Interviewer: What is the target, and what are the starting sequences for?

Designer: The target is a hemoglobin from Chryseolinea, possibly just one domain of it, and the binder is a nanobody modelled against one of its helices and the nearby loops.

Interviewer: The target sequence is: MKVNVFSRIPMENKHAYEILAEVVPHMKERPGMYFHPVNFNNLRLYMEGFITGLAWGPGEEGNREISRWLGKKVQRGSNVIWTAHVLALANDDEQKAWDLLFHYLEEFLKEKGNPPSKE

The starting nanobody is: QVQLQESGGGLVQPGGSLRLSCTASESISSFNRMGWYRQISGKERELVARIGIGISGTDYSDSVKGRFTITRDNTKNTVYLQMNSLKRGDTAVYYCNAERLVNGIFQDIWGQGTQVTVSS

Folding the sequences together gives this model.
Amino acid sequence: MKVNVFSRIPMENKHAYEILAEVVPHMKERPGMYFHPVNFNNLRLYMEGFITGLAWGPGEEGNREISRWLGKKVQRGSNVIWTAHVLALANDDEQKAWDLLFHYLEEFLKEKGNPPSKE
Amino acid sequence: QVQLQESGGGLVQPGGSLRLSCTASESISSFNRMGWYRQISGKERELVARIGIGISGTDYSDSVKGRFTITRDNTKNTVYLQMNSLKRGDTAVYYCNAERLVNGIFQDIWGQGTQVTVSS
Repeated sequence: MKVNVFSRIPMENKHAYEILAEVVPHMKERPGMYFHPVNFNNLRLYMEGFITGLAWGPGEEGNREISRWLGKKVQRGSNVIWTAHVLALANDDEQKAWDLLFHYLEEFLKEKGNPPSKE
Repeated sequence: QVQLQESGGGLVQPGGSLRLSCTASESISSFNRMGWYRQISGKERELVARIGIGISGTDYSDSVKGRFTITRDNTKNTVYLQMNSLKRGDTAVYYCNAERLVNGIFQDIWGQGTQVTVSS
């Protein structure tokens, strides 16, 4: 990146997905820096709110996109937000739901950063 | 193929102690959790204790809280169940379990089981 002597040019806008991809690994490794006490319910509420608060483009919202994606991924439609769907997939085992939440979120972000070829 | 090798079961009097060991044939860092389940004769297998290998903590059934302690030694690929203040109701086959998430599916690996008998 070239810096001009007139460095008042706005910082590059980061796409919401890029910000999320940067934060998720840190949250996974050090959840107590993000929410307390550390449990699944606080993880899901914090993650939902963090995603909601990112700057999405018109007609885009991350929690809805992840929810739609998850329904297709597991071949089961759901009327609930993706984090609640994850808990149901874990049969309400919150330790398993913790693992599944990060698994699906990381897979979703990987697919967004490197979309598979159509056809 | 991952194998779990259990040891430490046996016969003990009420109030006594036993320590179960479970050694994995590969690094336990590849698992999400390891733990112990038991099957009391005529009943379904039930959780006794489990320990997260990463960030997850420990989880105990209510019937063993304060009496049993699960620990791990990553350098030996082993988890331990220290069982104190044993009661006749603890008589069961104890199974080691390792769990890992692969492609969105939890896979369970089970040991062969070790008998614990609490009898005077």

Where do they meet?

Designer: Mainly along the target helix bearing Gln95, Lys96, Asp99, Leu100 and His103, with Asp93 in the loop before it. Numbering is sequential along each chain, not an antibody scheme, and substitutions are always in the binder. Every structure and outcome here comes from computation rather than measurement.

Interviewer: What does Phe31→Leu do?

Designer: Phe31, in CDR1, has no steady contact with the target. The variant ranks far worse than the start and cannot be placed with confidence. The contacts don't explain this, though loop shape may be involved.

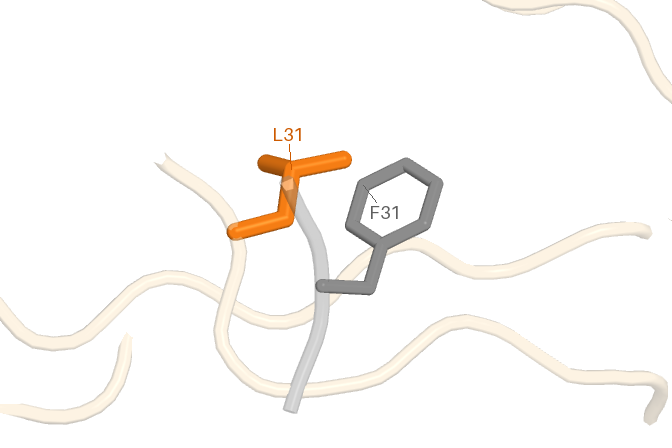
Phe31→Leu, with no target residue near enough to draw; close-ups show old side chains in gray, new ones in orange and target residues in blue. Only one of the repeated predictions is pictured each time, with dashes for its possible hydrogen bonds; the text counts only contacts that most of the models share.

Interviewer: And Asn103→Asp, in CDR3?

Designer: Asn103 only grazes target His103. This variant ranks better and becomes the running best. Aspartate adds a negative charge but makes the same faint contact, so the reason is unclear.

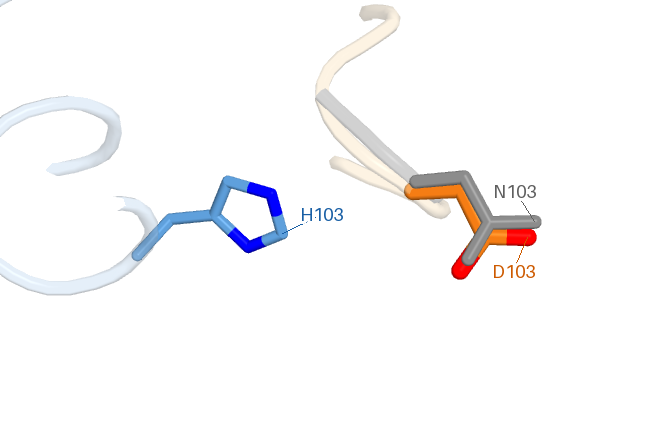
Asn103→Asp beside target His103.

Interviewer: With that in place, what about Gly57→Arg?

Designer: Gly57, in CDR2, brushes target Gln95. The variant ranks worse and is set aside. Arginine only skims target Glu94 and Gln95, and the pose shifts. Binder Arg33 trades its salt bridge with target Asp99 for one with Asp93, loses its hydrogen bonds to Gln95 and nears the positive Lys96. Those losses probably go uncompensated.

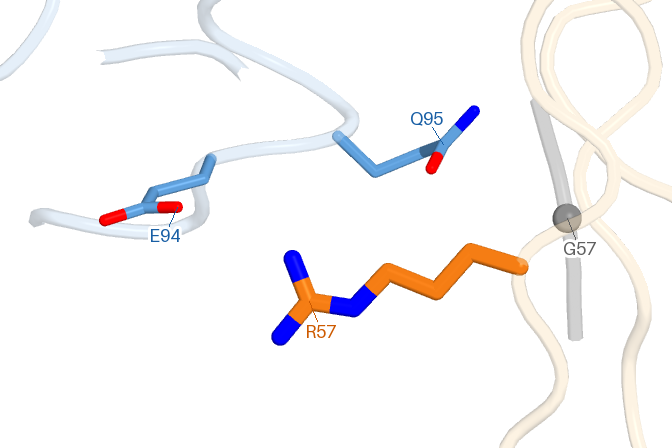
Gly57→Arg with target Glu94 and Gln95.

Interviewer: Suppose Gly54→Ser accompanies Gly57→Arg.

Designer: Gly54, also in CDR2, has no steady contact, while Gly57 brushes target Gln95. The pair ranks better, and both enter the running best. Ser54 hydrogen-bonds to target Gln95 and Asp99, Arg57 stays peripheral, and Arg33 changes partners as before. Since Arg57 alone ranks worse, the serine makes the difference, probably by bonding to the two residues with which Arg33 loses bonds.

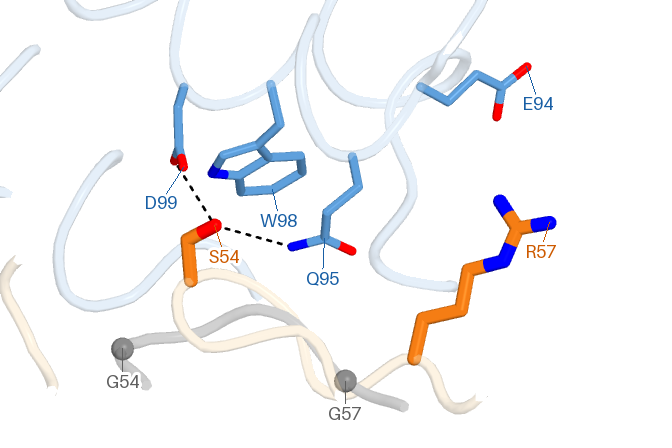
Gly54→Ser and Gly57→Arg with target Glu94, Gln95, Trp98 and Asp99.

Interviewer: How does Leu101→Ile fare?

Designer: Leu101, in CDR3, rests against target Asp99, Leu100 and His103. Isoleucine ranks far worse, so leucine stays. The same three residues are touched, but the binder moves: Ser54 loses its bond to target Gln95, and Arg33 swings from target Asp93 back to Asp99. Branching next to the backbone may fit this helix surface poorly.

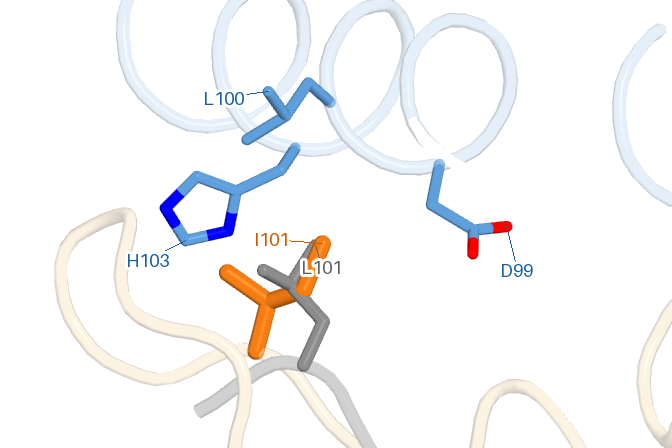
Leu101→Ile with target Asp99, Leu100 and His103.

Interviewer: What about Ser54→Met with Phe106→Tyr?

Designer: Ser54 bonds to target Gln95 and Asp99, and Phe106, in CDR3, lies against target Lys96. Together the substitutions rank far worse than the running best, with no dependable pose. Methionine cannot replace serine's hydrogen bonds, and tyrosine adds a polar group to a packing ring. Either could be responsible.

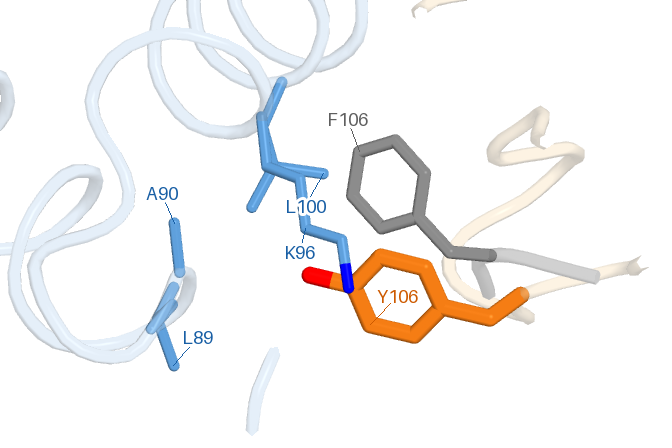
Phe106→Tyr, overlaid on the earlier design's pose, with target Leu89, Ala90, Lys96 and Leu100.

Interviewer: And Arg33→Lys with Gly52→Trp?

Designer: Arg33, in CDR1, forms a salt bridge with target Asp93 and leans on Gln95, near Lys96. Gly52, in CDR2, just reaches target Gln95. This ranks far worse, and the binder's placement is uncertain. Lysine keeps the charge without arginine's broad hydrogen-bonding group, and tryptophan may not fit, but their effects can't be separated.

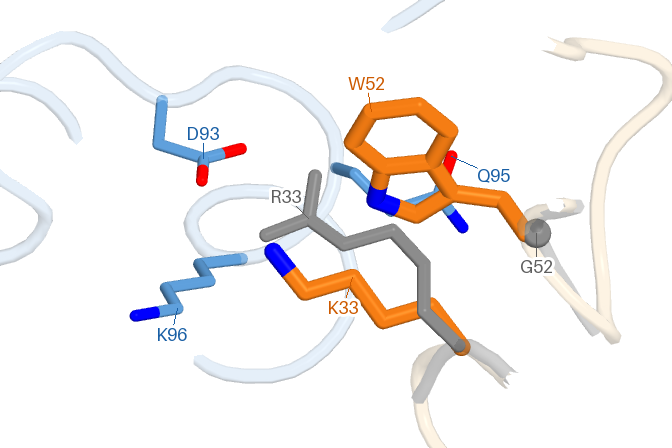
Arg33→Lys and Gly52→Trp, overlaid on the earlier design's pose, with target Asp93, Gln95 and Lys96.

Interviewer: What happens with Arg33→His and Phe106→Ile?

Designer: Arg33 pairs with target Asp93, and Phe106 covers target Lys96. The result ranks far worse, and no reliable complex emerges. A shorter, mostly neutral histidine would probably lose the salt bridge, while isoleucine lacks the flat face that a ring offers to lysine's carbon chain.

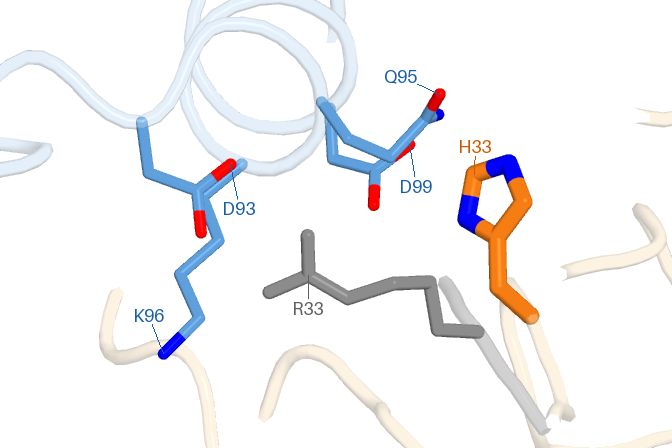
Arg33→His with target Asp93, Gln95, Lys96 and Asp99.

Interviewer: How about Asn32→Thr with Phe106→Tyr?

Designer: Asn32, in CDR1, sits against target Gln95 and Asp99 and hydrogen-bonds to both; Phe106 contacts target Lys96. The variant ranks far worse. Yet Thr32 keeps those bonds and also touches target Lys96, while Tyr106 adds a bond to that lysine's backbone. The contacts don't account for the drop, and more of them need not mean stronger predicted binding.

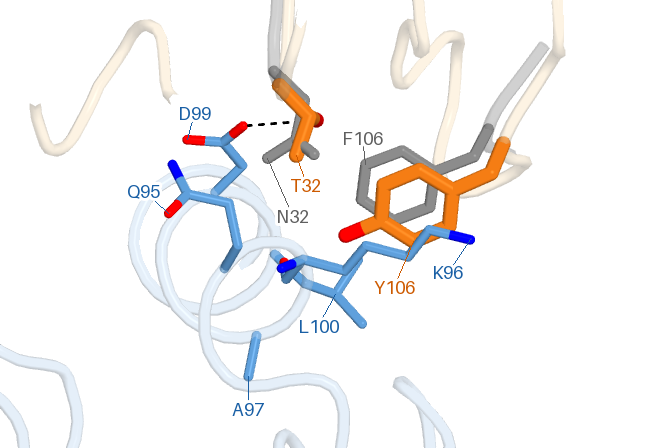
Asn32→Thr and Phe106→Tyr with target Gln95, Lys96, Ala97, Asp99 and Leu100.

Interviewer: What does Gly104→His change?

Designer: Gly104, in CDR3, makes a backbone hydrogen bond to target His103. Histidine ranks worse, so glycine remains. The new side chain lies against target Tyr104, and binder Asp103 takes over the backbone bond while approaching target Glu107. Repulsion between those acids, or the loss of glycine's flexibility, may be the cost.

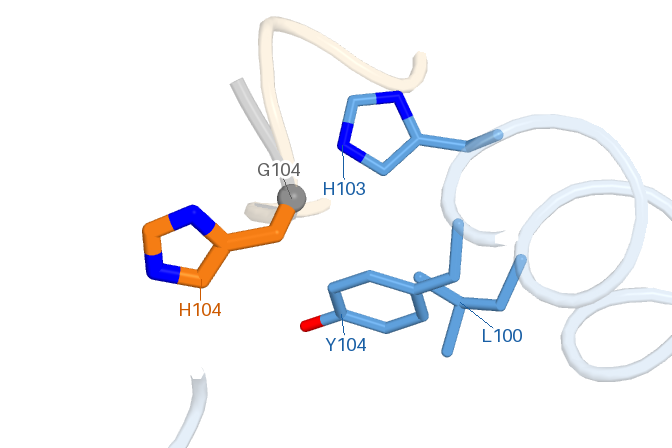
Gly104→His with target Leu100, His103 and Tyr104.

Interviewer: And the reversal, Asp103→Asn?

Designer: Asp103 has only a glancing contact with target His103. The ranking is about the same, and the running best keeps aspartate. Asparagine touches just as lightly, suggesting that the charge matters little in this background.

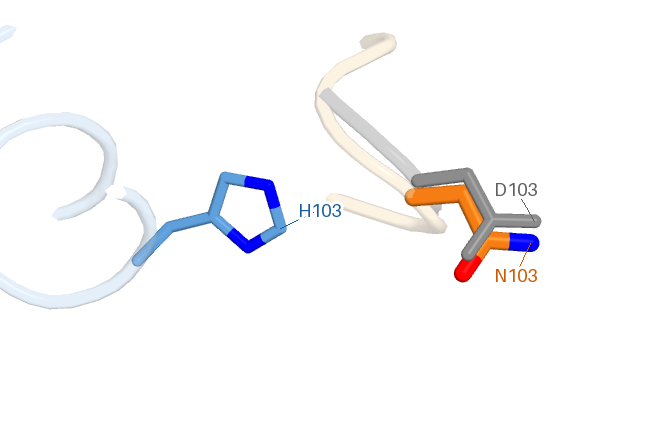
Asp103→Asn beside target His103.

Interviewer: What about Arg33→His with Ile55→Phe?

Designer: Arg33 bridges to target Asp93. Ile55, in CDR2, nestles against target Val38, Gln95 and Trp98, with a backbone bond to Gln95. This pair ranks far worse. In a shifted pose, His33 touches target Lys96 and bonds to Asp99, while Phe55 meets target Pro31 and Val38. Binder Arg50 and Glu99 gain salt bridges, but Ser54 loses both hydrogen bonds, which may be part of the cost.

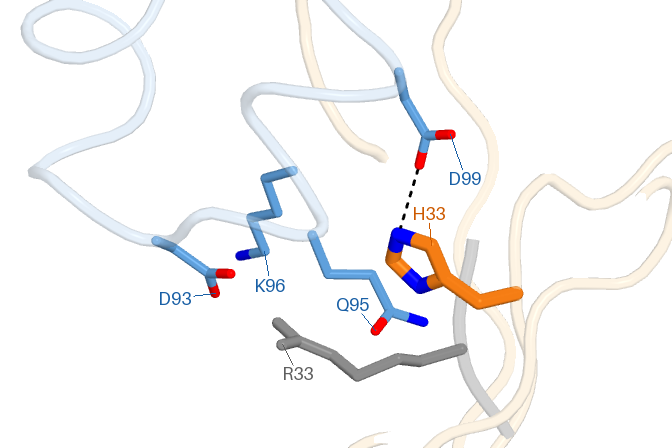
Arg33→His with target Asp93, Gln95, Lys96 and Asp99.

Interviewer: And Asn32→Tyr alone?

Designer: Asn32 hydrogen-bonds to target Gln95 and Asp99. With tyrosine the design ranks far worse and has no trustworthy pose. The ring is probably too large for a snug polar position.

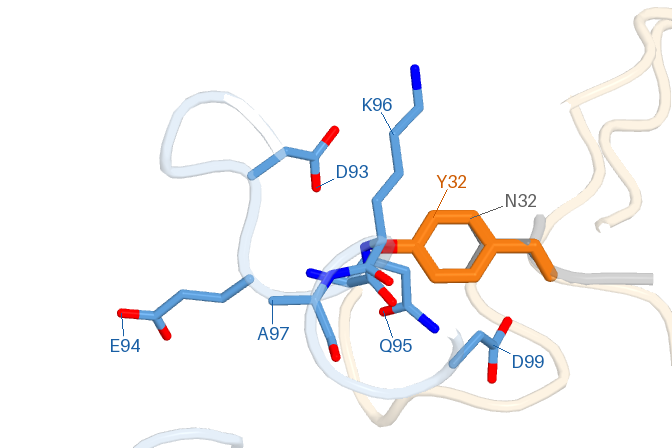
Asn32→Tyr, overlaid on the earlier design's pose, with target Asp93, Glu94, Gln95, Lys96, Ala97 and Asp99.

Interviewer: How do Phe31→Ile and Leu101→Phe do together?

Designer: Phe31 lacks a steady contact, and Leu101 lies on target Asp99, Leu100 and His103. The variant ranks about level with the running best and isn't adopted. Phe101 covers the same patch and Ile31 makes no steady contact, though the bonds from Ser54 to target Gln95 and from Gly104 to target His103 disappear. In this pairing, at least, position 101 seems to accept a ring and position 31 to manage without one.

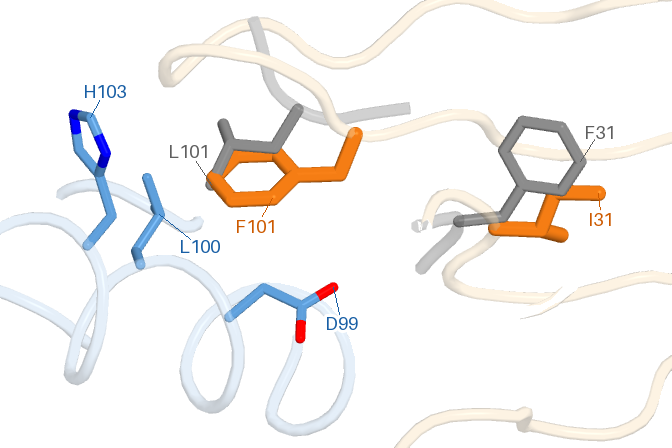
Leu101→Phe and Phe31→Ile with target Asp99, Leu100 and His103.

Interviewer: What about Arg33→His with Asp103→Ser?

Designer: Arg33 pairs with target Asp93, and Asp103 grazes target His103. The combination ranks far worse. Ser103 still only grazes, whereas His33 rests on target Gln95 and Lys96 and bonds to Asp99. The binder shifts, and Ser54 again loses both bonds. That recurring pattern points toward histidine, although no variant isolates it.

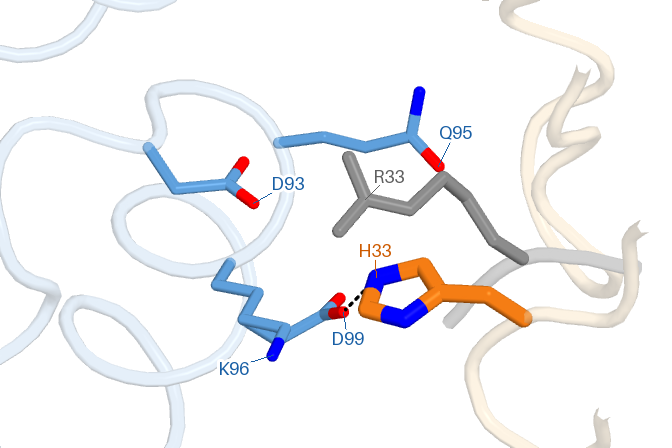
Arg33→His with target Asp93, Gln95, Lys96 and Asp99.

Interviewer: And Gly52→Ala with Ser54→Asn?

Designer: Gly52 scarcely meets target Gln95, while Ser54 bonds to it and to target Asp99. This ranks worse, so neither is kept. Ala52 now presses on that glutamine, but Asn54 has no steady contact. A methyl group's packing probably cannot repay two lost hydrogen bonds.

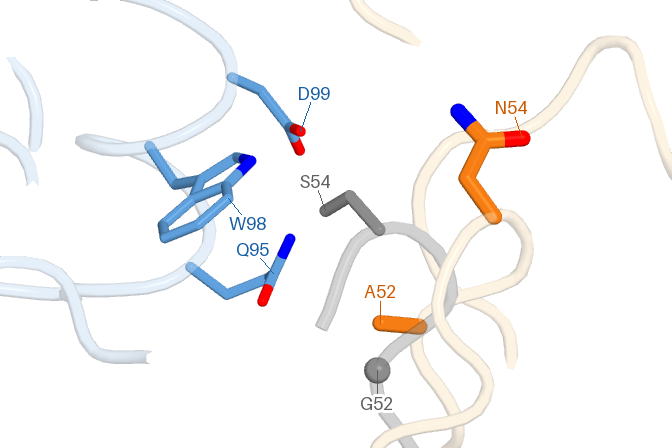
Ser54→Asn and Gly52→Ala with target Gln95, Trp98 and Asp99.

Interviewer: What does Arg57→Ser do?

Designer: Arg57 skims target Glu94 and Gln95. Serine ranks better and joins the running best. It hydrogen-bonds to target Gln95, while Ser54 gives up that partner and keeps target Asp99. A short hydroxyl side chain seems to suit this spot better than a long, flexible one with no firm partner.

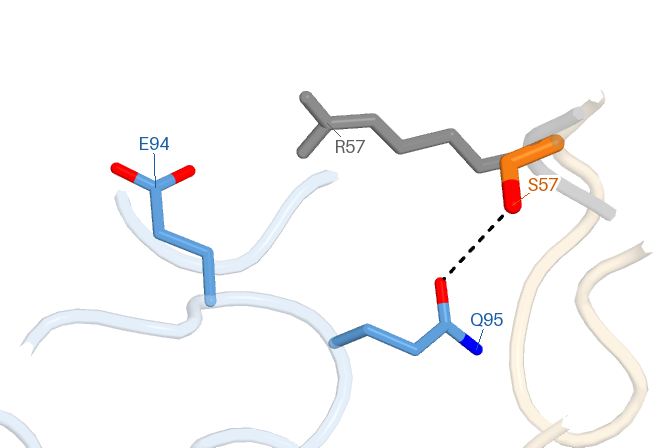
Arg57→Ser with target Glu94 and Gln95.

Interviewer: How about Glu99→Trp?

Designer: Binder Glu99, in CDR3, makes only faint contact with target Lys96. The variant ranks far worse than the new running best. Tryptophan lies against target Gln95 and Lys96 and bonds to Asp99, but the pose moves and binder Asn32 loses its hold on target Gln95. The added bulk probably displaces a better arrangement.

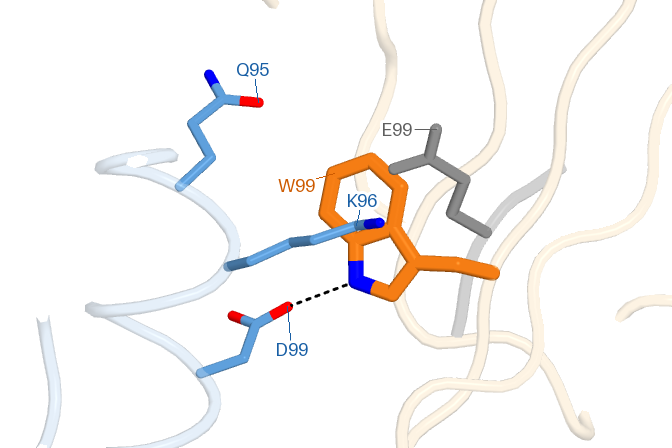
Glu99→Trp with target Gln95, Lys96 and Asp99.

Interviewer: And Leu101→Phe with Phe106→Leu?

Designer: Leu101 contacts target Asp99, Leu100 and His103, and Phe106 now spans target Lys96 and Leu100. The pair ranks far worse, with no convincing placement. Because Phe101 is tolerated alongside Ile31, losing the ring at 106 is the likelier cause, though the backgrounds differ.

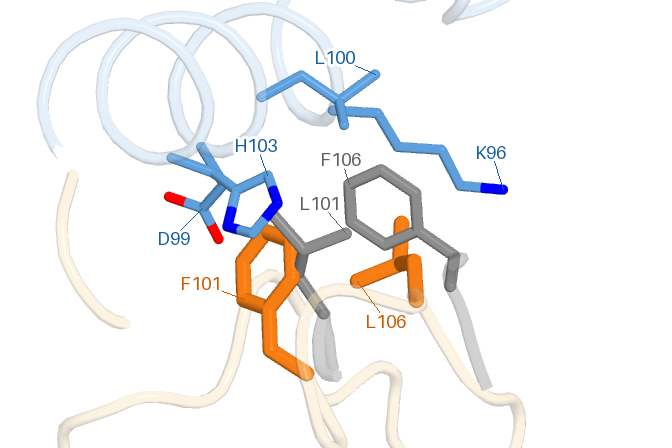
Leu101→Phe and Phe106→Leu, overlaid on the earlier design's pose, with target Lys96, Asp99, Leu100 and His103.

Interviewer: Which design is best overall?

Designer: The one carrying Gly54→Ser, Gly57→Ser (by way of arginine) and Asn103→Asp. It ranks far better than the start, and its interface is predicted with confidence.

Its sequence is: QVQLQESGGGLVQPGGSLRLSCTASESISSFNRMGWYRQISGKERELVARIGISISSTDYSDSVKGRFTITRDNTKNTVYLQMNSLKRGDTAVYYCNAERLVDGIFQDIWGQGTQVTVSS

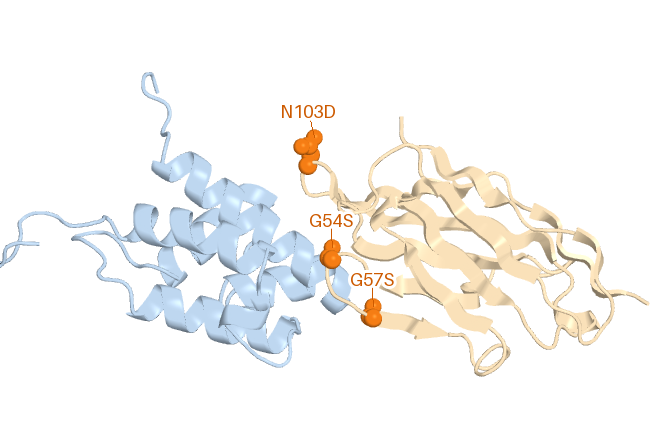
The whole final complex, with the target in pale blue, the binder in pale orange and side chains that differ from the start as orange spheres.

Interviewer: So what does this target want from a binder?

Designer: The predictions favor compact polar side chains around target Gln95 and Asp99. Binder Asn32 hydrogen-bonds to both, Ser54 to the aspartate and Ser57 to the glutamine, while the longer Arg33 supplies a salt bridge to target Asp93.

Around those bonds they favor hydrophobic packing: Ile55 against target Val38 and Trp98, Leu101 against target Leu100 and its helix neighbors, and Phe106 across target Lys96 and Leu100. Gly104 adds a backbone bond to target His103, and binder position 103 accepts aspartate or asparagine.

They disfavor bulky rings at binder positions 32, 99 and 104, isoleucine at 101 and, for unclear reasons, leucine at 31. Every variant replacing Arg33 or Phe106 ranks far worse, though each also carries a second substitution. In general, the predictions favor adding small hydrogen-bonding groups over adding bulk that disturbs the bonds already there.